The target is a DUF5615 domain-containing protein from Nitrospira sp.

Target sequence: MRARGIDAHNVYDLRQQGWSDAALLQSSAANGRVFVTHNIRDFMALHHTYLAQGRFHAGIVVTPMRPIGTLLTRLMTLHETTTVEEMSNTLRFL

Starting binder sequence: MKKKKKELFKKAAKILKREFNIDVEGVEEDEEDIEELVEILEELAKSGNSVLGIVAMLLKEVLKEQ

Folding the sequences together gives this model.
Amino acid sequence: MRARGIDAHNVYDLRQQGWSDAALLQSSAANGRVFVTHNIRDFMALHHTYLAQGRFHAGIVVTPMRPIGTLLTRLMTLHETTTVEEMSNTLRFL
Amino acid sequence: MKKKKKELFKKAAKILKREFNIDVEGVEEDEEDIEELVEILEELAKSGNSVLGIVAMLLKEVLKEQ
């Protein structure tokens, strides 16, 4: 789902360089991409902080670890039913 | 899901969407996901947000309904 802002290789490389969760989220927003993560706890907390501060993000999708086929199907459905604008400043459980 | 369980979940979900821009429709069918959501909301509520505490209580009631 690279067209919807999912880039697992890039996130891994930035993590190896010591990027914080906030920096990762800001990088995704700068590219107009929704951020997808399995780290539900940390990104729920980050989303809550952003909301309280009036900070912008381009959308967060949180999901438990799931078989890859199930994950891709749910992401494709999200892509088909939700606009980029609807995801702005929104955290969604997939 | 029983009628009361669905009503409680819908109430919690409505508050989360309206007040916090959190969409939890994908969680409704999975009690493990609801349990994790409750833990996170309780942790966030400790910073002084009583509305998150109320939502966590509603979701705990969802988990108790058979």

All structures and binding effects here are predicted from modelled interfaces rather than measured.

## Trial 1

The first variant is p.Asn21Asp/p.Glu39Asp/p.Glu43Asp. Binder loop residue Asn21 hydrogen-bonds to the backbone of target Asn89 and Leu91, and both glutamates, on helix 2, form salt bridges with target Arg41. Once these mutations are in the sequence, predicted affinity is essentially unchanged, so the starting design remains the parent sequence.

The shorter aspartates still reach Arg41, suggesting some latitude in side-chain length. Asp21 keeps the Leu91 bond and trades the Asn89 bond for a backbone bond to target His47.

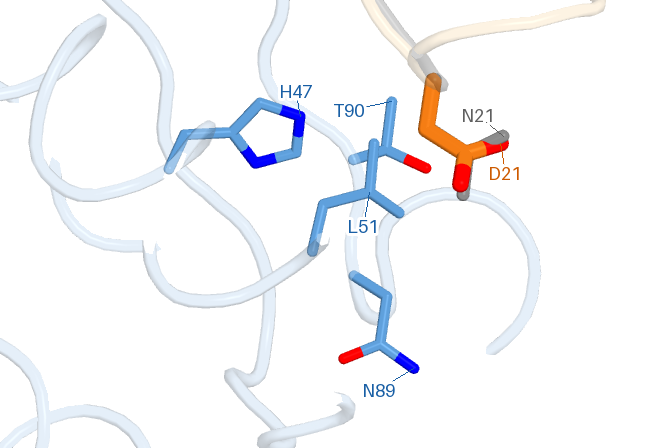
The p.Asn21Asp site, with the old side chain in gray, the new one in orange, and target His47, Leu51, Asn89 and Thr90 in blue. Only one of the repeated predictions is pictured each time, with dashes for its possible hydrogen bonds; the description keeps to bonds found in a majority of the models.

## Trial 2

Binder loop residue Ile22 rests against target Met44, His47 and Phe93, while Glu43 pairs with target Arg41 and loop residue Asn49 grazes target His48. If p.Ile22Leu/p.Glu43Tyr/p.Asn49Tyr is applied, predicted binding falls sharply.

The variant cannot be placed reliably on the target. Altered branching at position 22 or the lost charge at 43 could contribute.

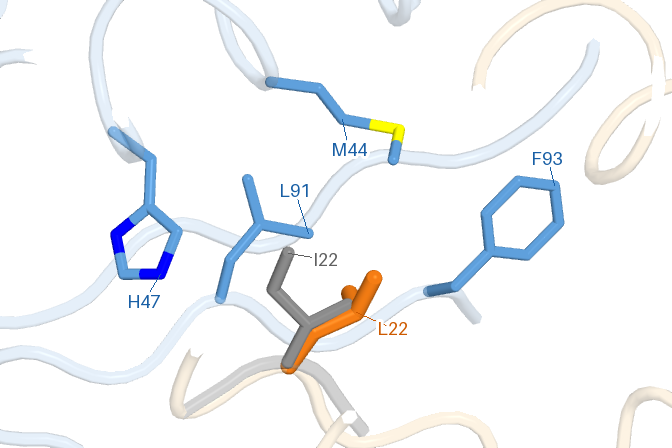
The p.Ile22Leu site with target Met44, His47, Leu91 and Phe93.

## Trial 3

The pair p.Lys17Leu/p.Val24Trp replaces a helix 1 lysine that brushes target Thr90 and a loop valine that lies against target Phe93. Its predicted effect, relative to the parent sequence, is to reduce binding.

Trp24 still meets Phe93, but binder Val27 no longer does. Binder Asp33 exchanges its salt bridge with target Arg66 for contact with target Pro64. The bulky indole may displace the neighbouring loop.

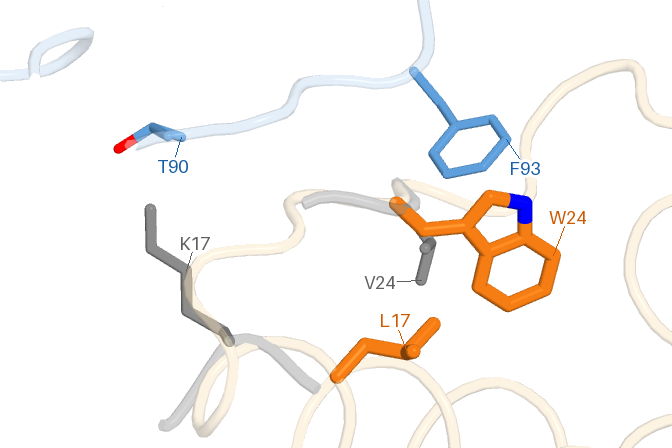
The p.Val24Trp and p.Lys17Leu sites with target Thr90 and Phe93.

## Trial 4

The variant p.Lys14Arg/p.Val24Ala changes a helix 1 lysine with no lasting target contact and the valine beside target Phe93. Against the target, it is predicted to outperform the parent sequence, which it replaces.

Arg14 makes no stable contact either, and Ala24 only skims Phe93, but binder Ile22 gains packing against target Leu91. A small residue at 24 may let the loop settle, although neither mutation is tested alone.

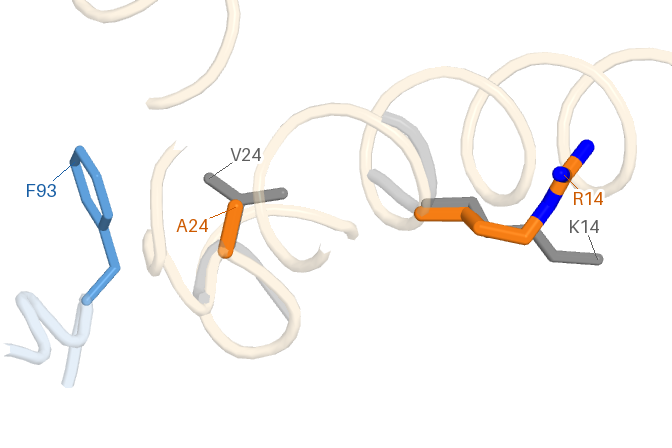
The p.Val24Ala and p.Lys14Arg sites with target Phe93.

## Trial 5

Binder Asn21 now hydrogen-bonds to target His47, Asn89 and Leu91, and Leu44 on helix 2 sits against target Met44 and Ala45. Once p.Asn21Tyr/p.Leu44Tyr is in the sequence, predicted affinity is much lower.

Tyr21 leans on Asn89 instead of bonding to it. Tyr44 bonds to the backbone of Met44 and Ala45 and contacts target Met44 and His48, while binder Phe20 loses His48. The added ring may compete with Phe20 for space.

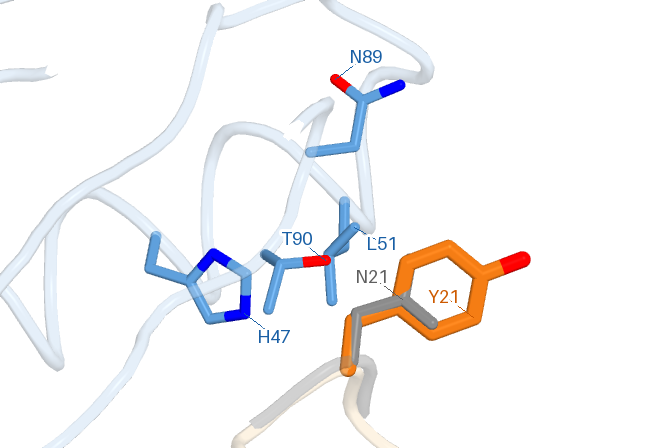
The p.Asn21Tyr site with target His47, Leu51, Asn89 and Thr90.

## Trial 6

Binder Leu37 on helix 2 contacts target Phe93, and Leu52 on helix 3 just reaches target His48. If p.Leu37Phe/p.Leu52Phe is applied, computed binding drops steeply.

Phe37 adds contact with target Met44, Phe52 packs against His48, and binder Asn21 swaps a bond to target His47 for one to target Thr90. These contacts do not explain the loss.

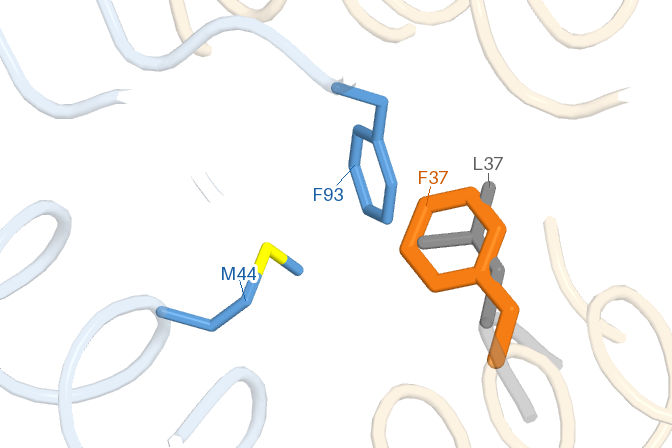
The p.Leu37Phe site with target Met44 and Phe93.

## Trial 7

The variant p.Gly26Asp/p.Leu37Ile/p.Leu44Tyr alters a loop glycine that grazes target Phe93 and Leu94, the leucine against Phe93, and the leucine against target Met44 and Ala45. Its predicted effect is a large reduction in binding.

Asp26 forms a salt bridge with target Arg92, Ile37 and Tyr44 retain the old packing partners, and Tyr44 bonds to the Ala45 backbone. Binder Ile22, however, loses target Met44. Both Tyr44 variants fare badly, suggesting that the site suits a smaller aliphatic residue.

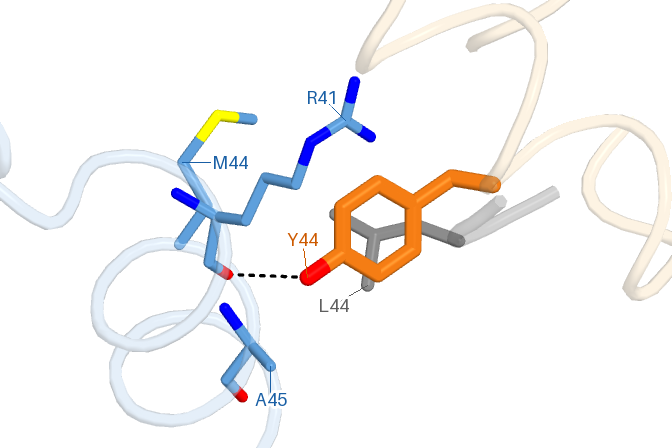
The p.Leu44Tyr site with target Arg41, Met44 and Ala45.

## Trial 8

Binder Glu19 on helix 1 has no persistent target contact, Ile22 nestles among target Met44, His47, Leu91 and Phe93, and Leu41 on helix 2 brushes Met44. The p.Glu19Met/p.Ile22Val/p.Leu41Lys variant is predicted to perform far worse than the parent sequence.

No dependable binding mode emerges. Valine may underfill the hydrophobic site, and lysine brings a charge to its edge.

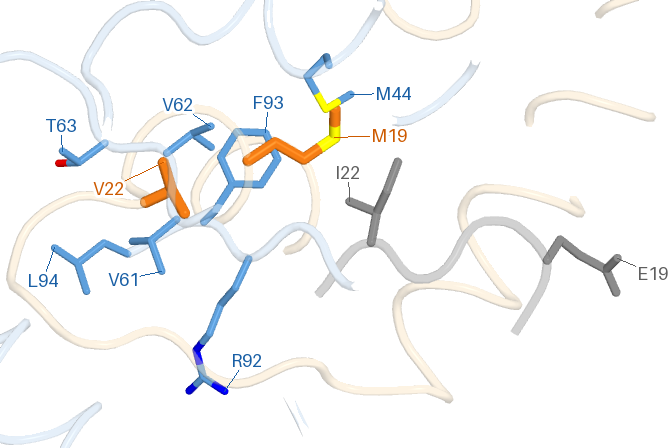
The p.Ile22Val and p.Glu19Met sites, overlaid on the parent pose, with target residues including Met44, Arg92 and Phe93.

## Trial 9

The pair p.Glu39Leu/p.Glu43Pro removes two helix 2 glutamates. In this parent sequence, the first forms a salt bridge with target Arg41 and the second only grazes it. Once both mutations are present, predicted affinity is far lower.

Neither new residue holds a target contact. Binder Asn21 also loses target His47, and binder Leu44 loses target Met44. Lost charge pairing and a proline-distorted helix are both plausible causes.

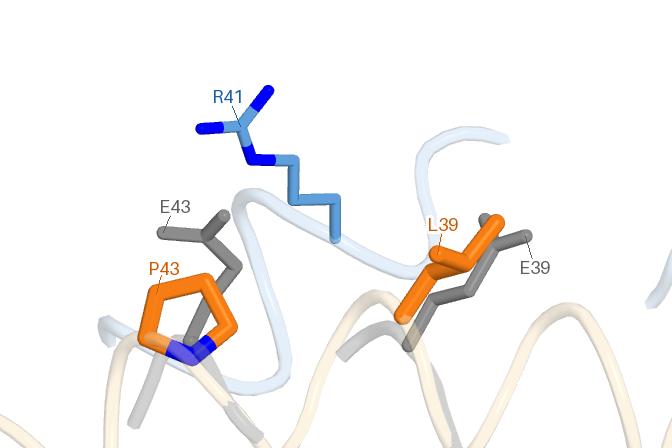
The p.Glu39Leu and p.Glu43Pro sites with target Arg41.

## Trial 10

Binder Ile40 on helix 2 fits against target Ile40, Arg41 and Met44, while binder Ala24 and Leu52 lightly touch target Phe93 and His48, respectively. If p.Ala24Lys/p.Ile40Phe/p.Leu52Phe is applied, expected binding goes down sharply.

The complex is too uncertain to assign contacts. Crowding at position 40 is possible, as is a penalty for enlarging residue 24.

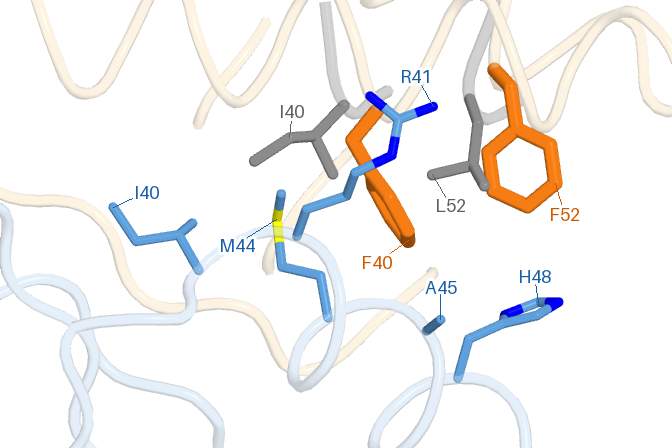
The p.Ile40Phe and p.Leu52Phe sites with target Ile40, Arg41, Met44, Ala45 and His48.

## Trial 11

The variant p.Ile40Tyr/p.Asn49Tyr replaces the isoleucine against target Ile40, Arg41 and Met44 and the asparagine at the edge of target His48. Its modelled effect is to weaken binding greatly.

No reliable pose results. A ring may be too large for binder position 40, although Tyr49 also appears in trial 2 and could share responsibility.

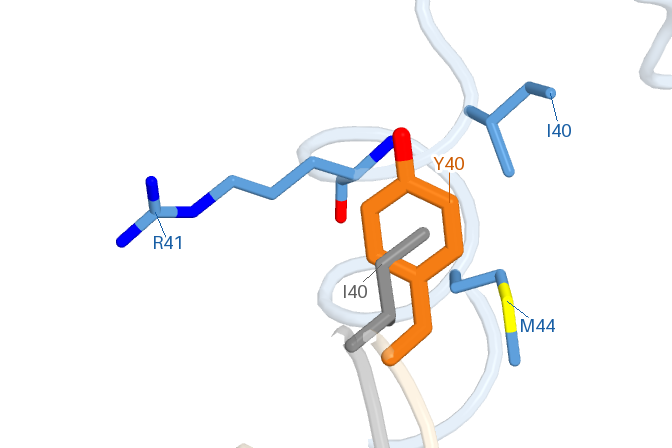
The p.Ile40Tyr site with target Ile40, Arg41 and Met44.

## Trial 12

Binder loop residue Asp23 pairs its backbone with target strand residues Leu91 and Phe93, and both packs and forms a salt bridge with target Arg92. The variant p.Asp23Pro/p.Val27Arg/p.Ile40Gln replaces it, the valine on Phe93 and the isoleucine on the target helix. It is predicted to perform much worse than the parent sequence.

Its placement is uncertain. Proline lacks both the backbone NH and the charge of aspartate, and the other mutations make hydrophobic contact positions polar, so all three could contribute.

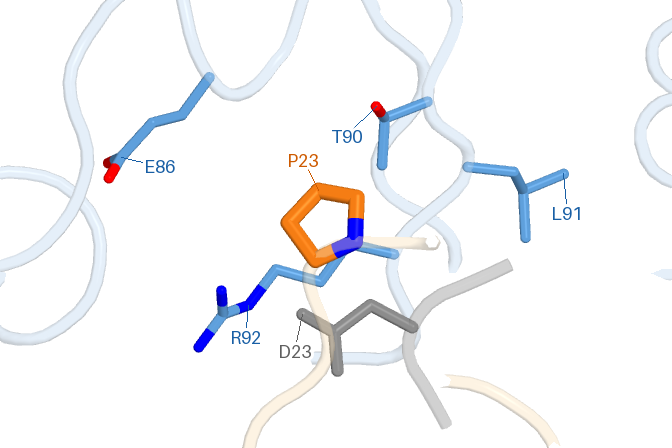
The p.Asp23Pro site, overlaid on the parent pose, with target Glu86, Thr90, Leu91 and Arg92.

## Trial 13

Binder Phe20 on helix 1 lies against target His48 and makes a backbone hydrogen bond to target His47, while Asn21 bonds to target His47, Asn89 and Leu91. Once p.Phe20Ser/p.Asn21Gln is in the sequence, computed affinity is much lower.

The variant finds no convincing pose. Serine removes the aromatic surface, and the longer glutamine may misplace its amide.

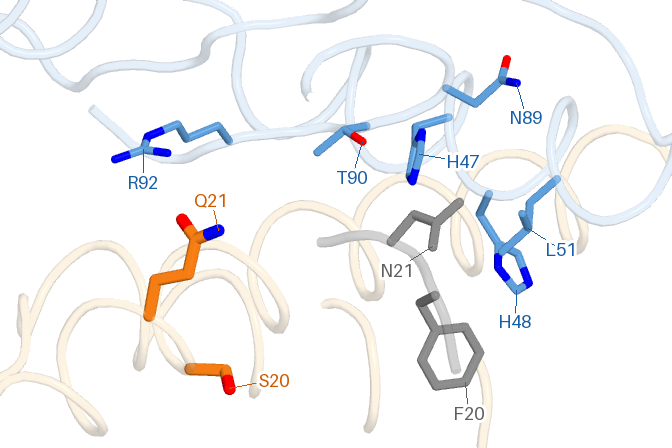
The p.Phe20Ser and p.Asn21Gln sites, overlaid on the parent pose, with target residues including His47, His48 and Asn89.

## Trial 14

The pair p.Phe20Asn/p.Asn21Tyr changes the same residues, which link target His47 and His48 to target Asn89 and Leu91. If it is applied, predicted binding falls far below that of the parent sequence.

The new contacts cannot be established. Loss of the Phe20 ring, shared with trial 13, is a plausible cause, but both trials also remove Asn21.

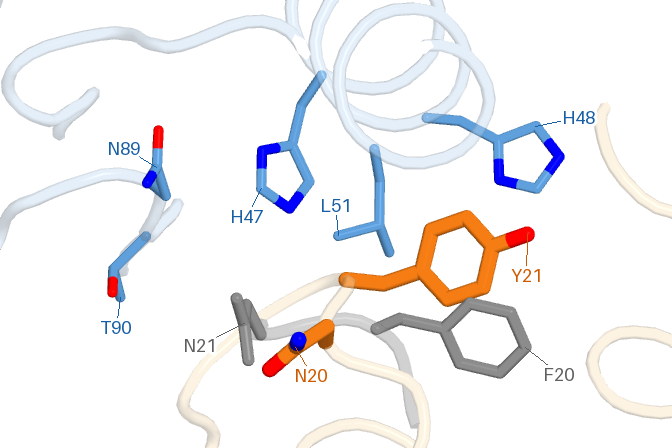
The p.Asn21Tyr and p.Phe20Asn sites, overlaid on the parent pose, with target residues including His47, His48 and Leu51.

## Trial 15

The variant p.Glu19Lys/p.Asp33Leu replaces a glutamate with no stable target contact and a helix 2 aspartate paired with target Arg66. Its predicted effect is to improve binding, and it becomes the parent sequence.

Leu33 packs against target Pro64 and Phe93, Lys19 grazes target Leu51, and binder Leu37 gains target Met44. Binder Ile22 and Leu44 lose Met44, and Asn21 loses its bond to target His47. Wider hydrophobic coverage around Phe93 may outweigh these losses and the missing salt bridge, though the charge reversal at 19 could also help.

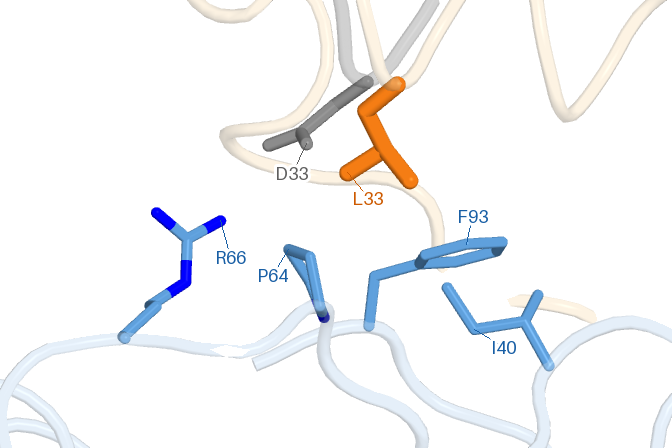
The p.Asp33Leu site with target Ile40, Pro64, Arg66 and Phe93.

## Trial 16

Binder Lys19 brushes target Leu51, Phe20 engages target His47, His48 and Leu51, and Asp23 holds the target strand from Leu91 to Phe93. The p.Lys19Trp/p.Phe20Asn/p.Asp23Trp variant is predicted to perform far worse than the parent sequence.

No trustworthy complex emerges. Removing both the ring at 20 and the charge facing target Arg92 probably weakens two anchors at once.

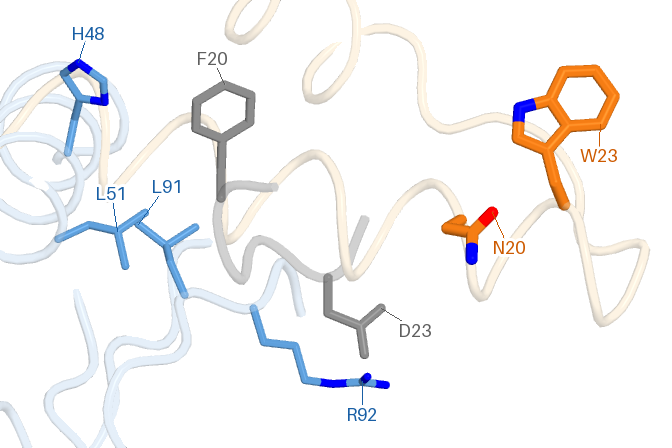
The p.Phe20Asn and p.Asp23Trp sites, overlaid on the parent pose, with target His48, Leu51, Leu91 and Arg92.

## Trial 17

Binder loop residue Asp30 forms a salt bridge with target Arg66, while binder Asn49 and Leu52 only skim target His48. Once p.Asp30Glu/p.Asn49Asp/p.Leu52Phe is in the sequence, predicted affinity is higher, and all three mutations are kept.

The longer Glu30 reaches both target Arg66 and Arg74. Phe52 packs against His48, and Asp49 remains peripheral. Binder Asn21 regains target His47, and binder Leu44 regains target Met44. The added salt bridge and ring packing may both help, but neither is isolated. The losses in trials 6 and 10 therefore probably reflect the mutations accompanying Phe52.

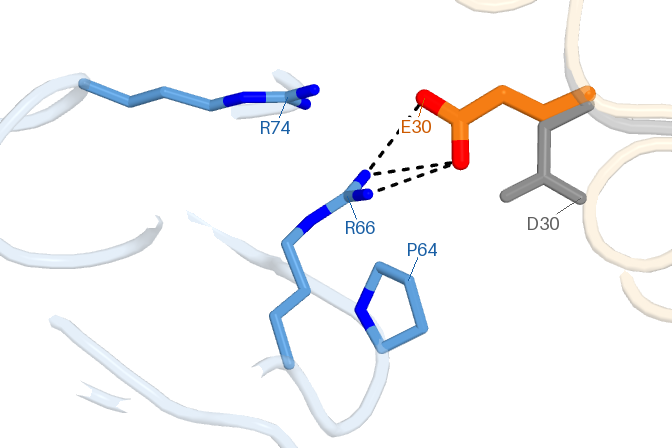
The p.Asp30Glu site with target Pro64, Arg66 and Arg74.

## Final design and target preferences

The best design carries p.Lys14Arg/p.Glu19Lys/p.Val24Ala/p.Asp30Glu/p.Asp33Leu/p.Asn49Asp/p.Leu52Phe. It is predicted to bind far better than the starting design, with a confidently modelled interface.

Final binder sequence: MKKKKKELFKKAARILKRKFNIDAEGVEEEEELIEELVEILEELAKSGDSVFGIVAMLLKEVLKEQ

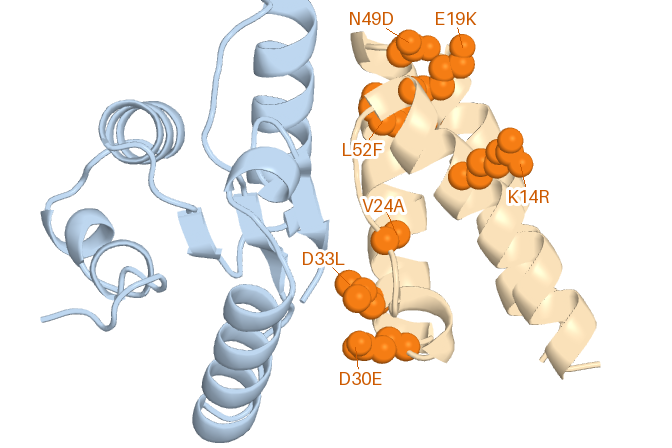
The final complex, with the target in pale blue, the binder in pale orange, and side chains that differ from the start as orange spheres.

Because every trial combines mutations, preferences at single positions are inferences. The predictions favor a binder loop that pairs with the target strand at Leu91 to Phe93 through the backbones of residues 21 and 23. Position 21 suits asparagine or aspartate, 22 suits isoleucine, and 23 suits an aspartate facing target Arg92, followed by a small residue at 24.

They also favor aliphatic binder residues at 27, 33 and 37 around target Phe93, and at 40 and 44 against the target helix bearing Met44. Aromatic rings fit at binder positions 20 and 52, beside target His48. Acidic residues suit the target's arginines, with binder Glu30 facing Arg66 and Arg74, and binder positions 39 and 43 near Arg41.

The predictions disfavor small polar residues at binder position 20, bulk at 24, aromatic rings at 21, 37, 40 or 44, and proline at 23 or 43. Extra contacts alone are a poor guide, since several variants gain them and still lose predicted affinity.